Interviewer: What is the target, and where does the binder sit?

Designer: The target is Killer protein from Enterobacteriaceae. A 67-residue helical minibinder lies against a mostly helical site, where hydrophobic side chains mingle with charged ones. All structures and binding effects here, however plausible, are computed rather than measured.

Interviewer: The target sequence is: MIMNFRHKGLRDLFLLGKTSGVIPTQVKRLRHRLAVIDAACCLADIDMPGYRLHPLSGDRDGIWAISVSGNWRITFEFVNGDAYILDYEDYH

The starting binder, our first reference, is: VSFFALPIEAFRELMRRNPGLRAAYEEFVEVARAAARGDAPLSPEELEEILEEKVDAVERTYREVLQ

Predicted starting complex, target first:
Amino acid sequence: MIMNFRHKGLRDLFLLGKTSGVIPTQVKRLRHRLAVIDAACCLADIDMPGYRLHPLSGDRDGIWAISVSGNWRITFEFVNGDAYILDYEDYH
Amino acid sequence: VSFFALPIEAFRELMRRNPGLRAAYEEFVEVARAAARGDAPLSPEELEEILEEKVDAVERTYREVLQ
Repeated sequence: MIMNFRHKGLRDLFLLGKTSGVIPTQVKRLRHRLAVIDAACCLADIDMPGYRLHPLSGDRDGIWAISVSGNWRITFEFVNGDAYILDYEDYH
Repeated sequence: VSFFALPIEAFRELMRRNPGLRAAYEEFVEVARAAARGDAPLSPEELEEILEEKVDAVERTYREVLQ
């Protein structure tokens, strides 16, 4: 279950269905990815085709990422079936 | 307000009382689980389309229950 967000636009999309805080062309992909993360019981449940689920390293150790489109990704911590600190970023 | 905003216990009770909503949600979960296991021979593009359909069905059914 998704417990909290860092990114306000992503939170507004998930809880309210508001699209103004995210890239318009990615709204459908964001909704699906959030739904999958929310329903997940374990990390394996998020390992979907095209998501490229992977851990971050170095200063970002303990954070997981999935691809949305291009360099845009959702990042989160995942503990015992719950997801925390969801963020949405363009990484370089 | 989306069905994601409900506490899980409230959403489970709503599904228990509304079989159509439960069916829509279980279809979404089934597709997601099968894809994660590698049991669905779908391209990523095909999966995106099906997941959109299933999530939209849950949202529509949820809104009907609230009417």

Each mutant is made from the reference, the best binder so far, and compared with it. How does Ala36Val/Glu48Arg fare?

Designer: It ranks far worse, with no reliable binding pose. Binder Ala36, in helix 2, rests against target Asp45, while Glu48, in helix 3, hydrogen-bonds to target His32 and pairs with target Arg33. Crowding or charge reversal could be responsible.

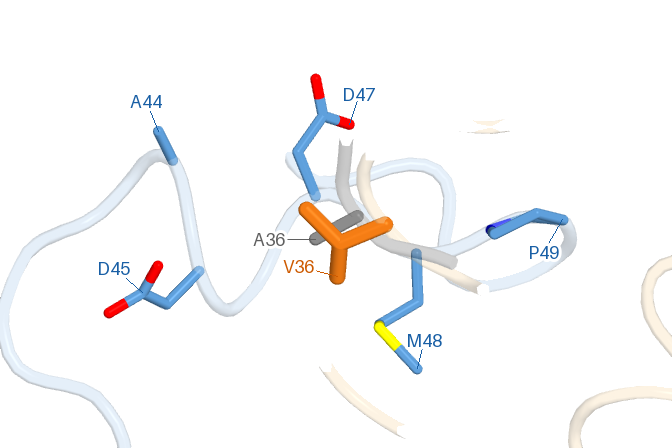
Ala36Val is overlaid on the reference pose near target Asp45 and Met48, with the old side chain gray, the new orange and target residues blue. The close-ups each come from a single predicted structure, whose polar contacts are dashed; some don't hold up in repeat predictions, and the text doesn't count them.

Interviewer: What about Ile8Val, in helix 1?

Designer: That is a predicted gain and becomes the reference. Valine keeps isoleucine's contact with target Met1, and binder Phe4 now reaches target Asp38. The smaller side chain may let its surroundings settle closer.

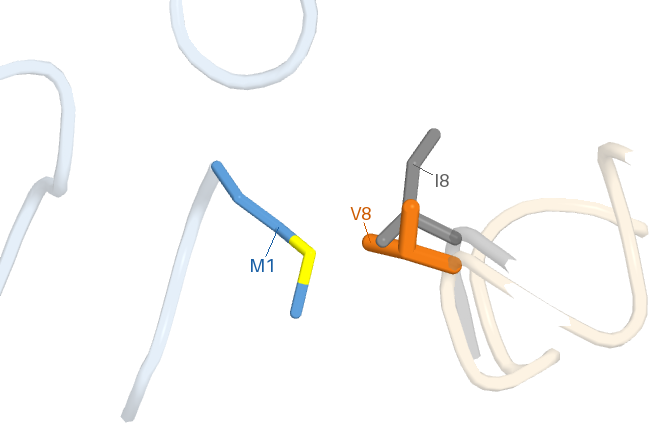
Ile8Val is shown beside target Met1.

Interviewer: And Pro44Phe/Leu51Ile, in helix 3?

Designer: A large predicted loss, leaving no dependable pose. In the reference, Pro44 meets target Pro49 and Gly50, and Leu51 meets target His32. Phenylalanine's bulk or isoleucine's branching near the backbone might spoil that fit.

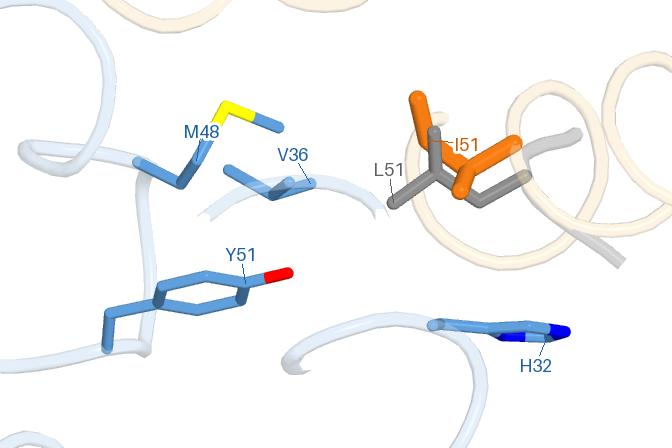
Leu51Ile is shown with target His32, Val36, Met48 and Tyr51.

Interviewer: What does Phe28Val do in helix 2?

Designer: It ranks far worse. The ring covers target Ala35 and Val36, whereas valine reaches only the alanine. The binder shifts, gaining contacts with target Ala39 and Met48 while its Phe4 loses its partners. The ring probably sets how the binder sits.

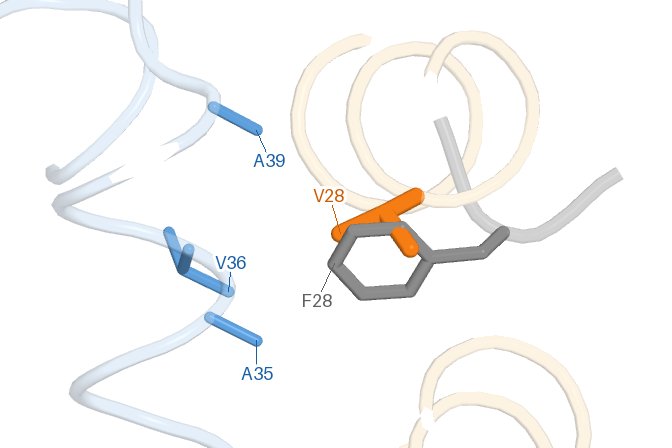
Phe28Val is shown facing target Ala35, Val36 and Ala39.

Interviewer: How about Ala32Gly/Ala36Met, in the same helix?

Designer: The pair is predicted to be strongly deleterious, and the pose becomes uncertain. Binder Ala32 grazes target Val36 and Met48. Glycine may loosen the helix, or methionine may not fit where alanine meets target Asp45.

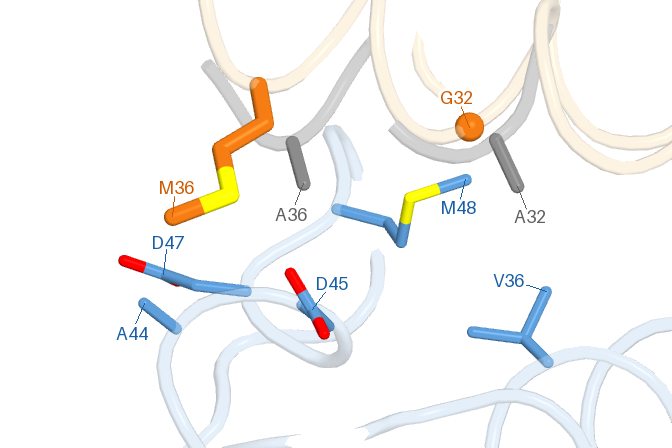
Ala32Gly/Ala36Met is overlaid on the reference pose near target Val36, Asp45 and Met48.

Interviewer: And Tyr25Leu, also in helix 2?

Designer: It ranks far worse, without a trustworthy pose. The tyrosine only brushes target Ala39, so its contacts don't explain the result.

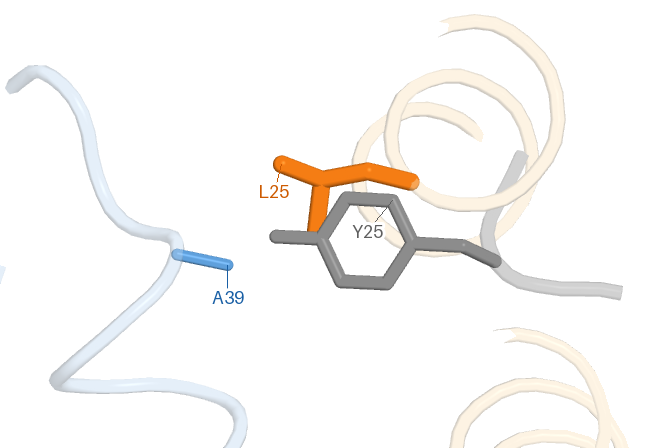
Tyr25Leu is shown beside target Ala39.

Interviewer: What happens with Phe28Arg?

Designer: A large predicted loss, and the binder cannot be placed reliably. Target Ala35 and Val36 offer a nonpolar surface that presumably suits a ring much better than a charge.

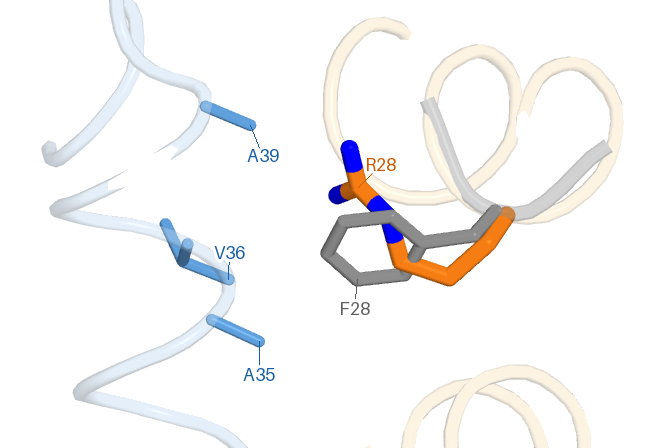
Phe28Arg is overlaid on the reference pose by target Ala35, Val36 and Ala39.

Interviewer: How does Ala5Ile/Leu51Gln compare?

Designer: It ranks far worse, with no convincing pose. Ala5, in the binder's opening loop, touches target Leu15, and isoleucine may crowd that spot. Alternatively, polar glutamine may be a poor substitute for leucine against target His32.

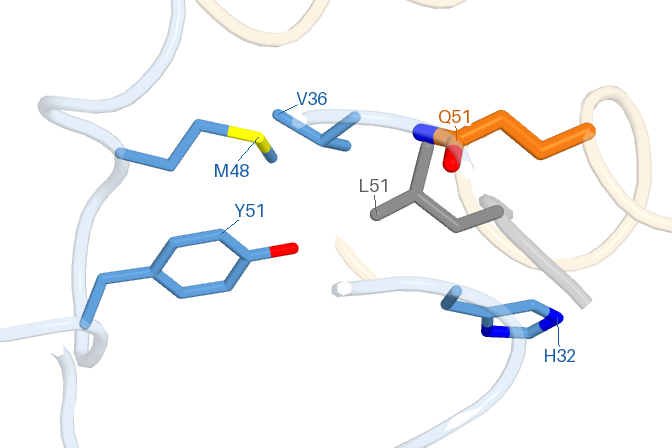
Leu51Gln is shown with target His32, Val36, Met48 and Tyr51.

Interviewer: What about Val1Gln/Val8Arg?

Designer: This mutant is predicted to be beneficial, and both swaps carry forward. Binder Val1 hardly reaches target Leu15, but Gln1 makes a backbone-to-backbone hydrogen bond with it. Arg8 still touches target Met1 and adds a salt bridge to target Asp82, plausibly using both its greasy stem and its charged tip. Nearby contacts also rearrange, and neither swap can take sole credit.

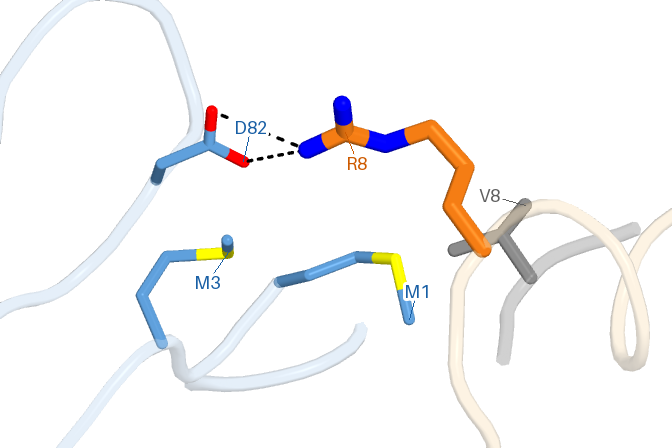
Val8Arg is shown with target Met1, Met3 and Asp82.

Interviewer: And Ala5Met/Leu6Glu, in the opening loop?

Designer: It ranks worse. Met5 keeps target Leu15 but trades target Phe14 for Leu16. Leu6 skims target Met1, while Glu6 finds no lasting partner. Binder Glu59 gains a salt bridge to target Arg31, but Arg8 loses its own, perhaps because the loop is disturbed.

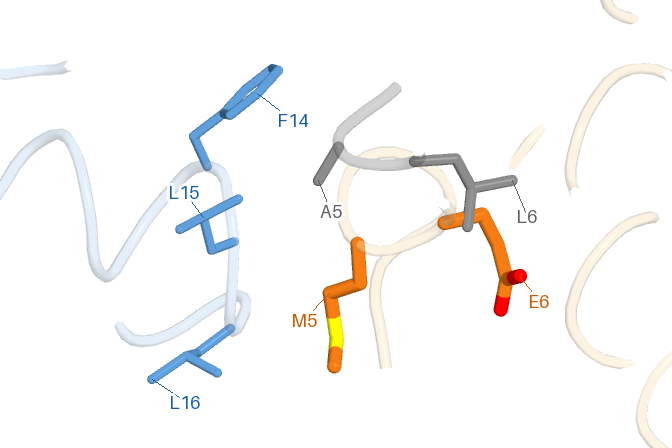
Ala5Met/Leu6Glu is shown near target Phe14, Leu15 and Leu16.

Interviewer: Where does Glu48Tyr land?

Designer: It is a large predicted loss, with the pose unresolved. Glutamate engages target His32 and Arg33, and a bulky, uncharged ring cannot replace the salt bridge. This basic patch seems to favor an acid.

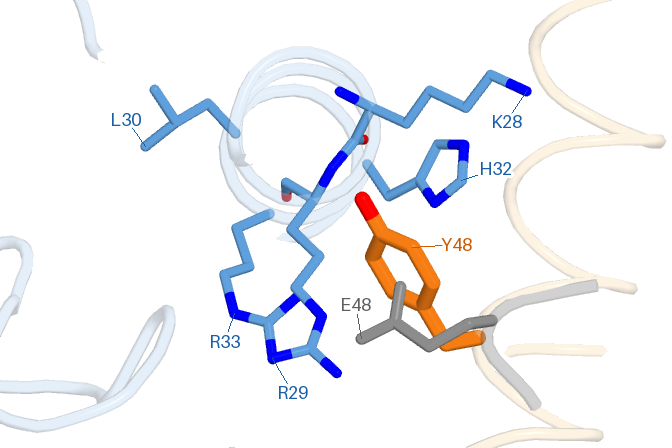
Glu48Tyr is overlaid on the reference pose near target Arg29, His32 and Arg33.

Interviewer: What of Phe28Leu/Glu52Lys?

Designer: That ranks far worse and yields no reliable pose. It removes the ring over target Ala35 and Val36 and puts a positive charge where Glu52, in helix 3, pairs with target Lys28. Either could matter.

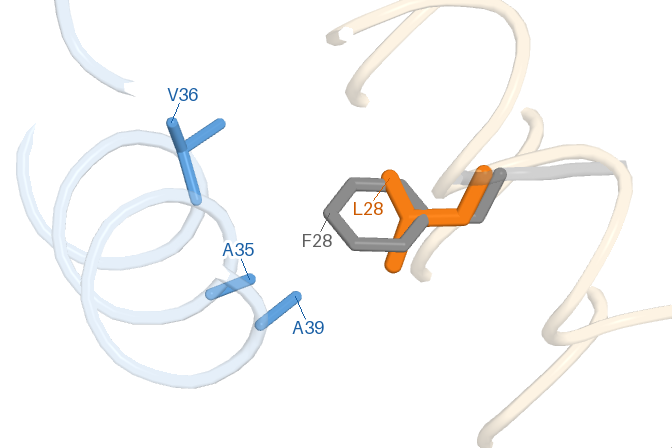
Phe28Leu is overlaid on the reference pose by target Ala35, Val36 and Ala39.

Interviewer: And Tyr25Leu/Leu47Arg?

Designer: It is predicted to be strongly deleterious, again without a settled pose. Leu47, in helix 3, lies against target Met48 and Pro49, unlikely partners for a charge. But Tyr25Leu alone already ranks far worse, so arginine's share is unknown.

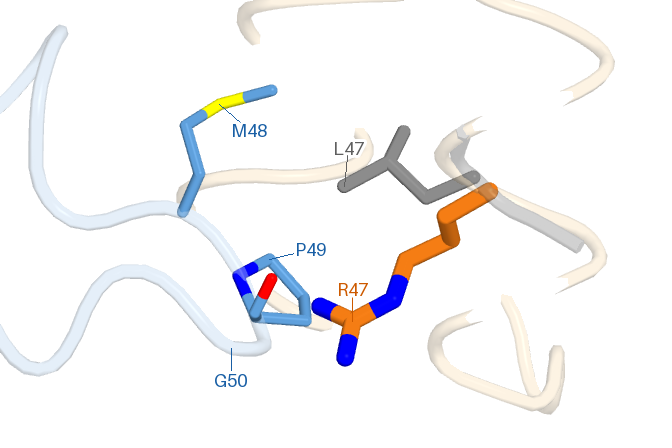
Leu47Arg is overlaid on the reference pose by target Met48, Pro49 and Gly50.

Interviewer: How does Phe4Trp/Val55Leu do?

Designer: It ranks better and becomes the reference. In the opening loop, tryptophan keeps phenylalanine's contacts with target Phe14 and Ala35. In helix 3, leucine settles against target His32 and Ala35, which valine only grazes. Binder Glu52 gains a salt bridge to target Arg31, while Pro44 loses its contacts. Fuller hydrophobic packing may explain the gain, though the swaps aren't separated.

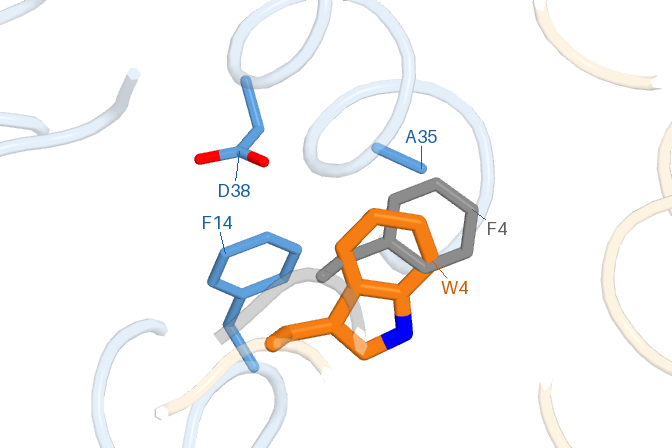
Phe4Trp is shown with target Phe14, Ala35 and Asp38.

Interviewer: What about Arg33Lys, in the binder's helix 2?

Designer: A predicted loss. Arginine hydrogen-bonds to the backbone of target Ala39 and forms a salt bridge with target Asp45, whereas lysine merely touches that aspartate. Charge alone seems insufficient, since arginine's branched tip can serve both partners.

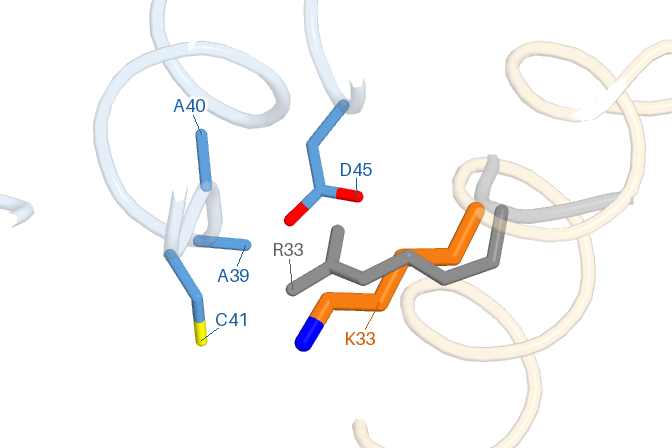
Arg33Lys is shown with target Ala39, Ala40, Cys41 and Asp45.

Interviewer: And Glu52Thr?

Designer: It is predicted to be neutral, so the reference stays. Threonine gives up target Lys28 and Arg31 but still hydrogen-bonds to target His32, and binder Phe28 picks up target Ala39. The charge here appears dispensable.

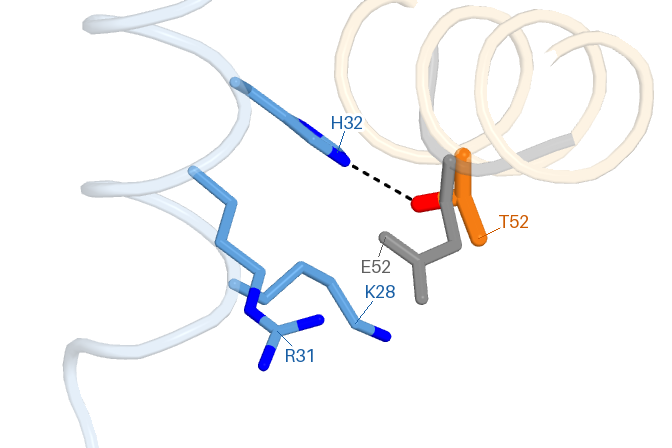
Glu52Thr is shown with target Lys28, Arg31 and His32.

Interviewer: What does Ala5Tyr give?

Designer: A large predicted loss. Both side chains touch target Leu15, so the local contact doesn't explain it. Elsewhere, binder Arg8 switches from target Asp82 to Asp38, and binder Ala32 leaves target Met48. Extra bulk may nudge the whole interface, which would also fit the isoleucine and methionine mutants.

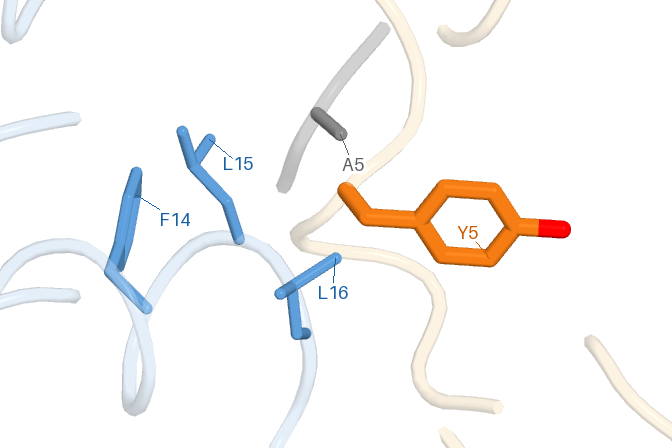
Ala5Tyr is shown near target Phe14, Leu15 and Leu16.

Interviewer: How about Ser2Phe/Phe28Met?

Designer: That ranks worse. Ser2, in the opening loop, hydrogen-bonds to the backbone of target Phe14 and touches target Leu15. Phenylalanine, lacking the hydroxyl, leans on target Leu16 and Gly17 instead. Met28 keeps none of the ring's contacts steadily, so either swap could contribute.

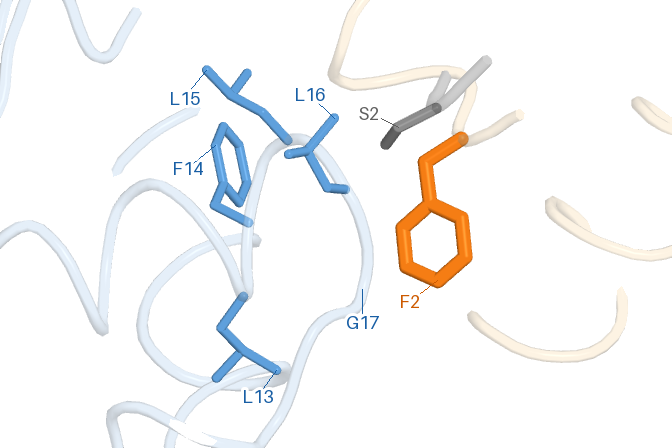
Ser2Phe is shown with target Phe14, Leu15, Leu16 and Gly17.

Interviewer: Which design is best overall?

Designer: The one carrying Val1Gln/Phe4Trp/Ile8Arg/Val55Leu relative to the start. It ranks far better than the starting binder, and its interface is confidently predicted.

Its sequence is: QSFWALPREAFRELMRRNPGLRAAYEEFVEVARAAARGDAPLSPEELEEILEEKLDAVERTYREVLQ

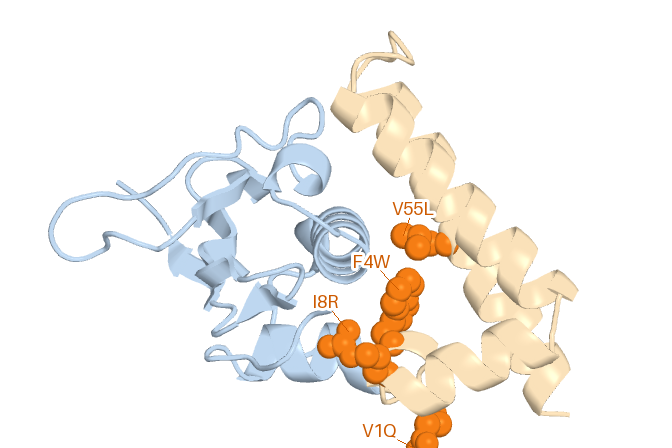
The final complex shows the target in pale blue and the binder in pale orange, with side chains that differ from the start as orange spheres.

Interviewer: So what does this target want from a binder?

Designer: The predictions favor a hydrophobic center, with aromatic rings at binder positions 4 and 28 over target Phe14, Ala35 and Val36. Leucines complete it, at 47 against target Met48 and Pro49, and at 51 and 55 against target His32.

Around that center, they favor binder arginines at 8 and 33, facing target Asp82 and Asp45, and acids at 48, 56 and 59, facing the target's basic helix. Position 52 accepts either glutamate or threonine as a hydrogen-bonding partner.

They disfavor shrinking or charging binder Phe28, putting leucine at 25 or lysine at 33, removing the acid at 48, and adding bulk at 5. Keeping binder Ala32 and Ala36 also looks prudent, though that evidence, like the evidence for the leucines, comes only from paired swaps.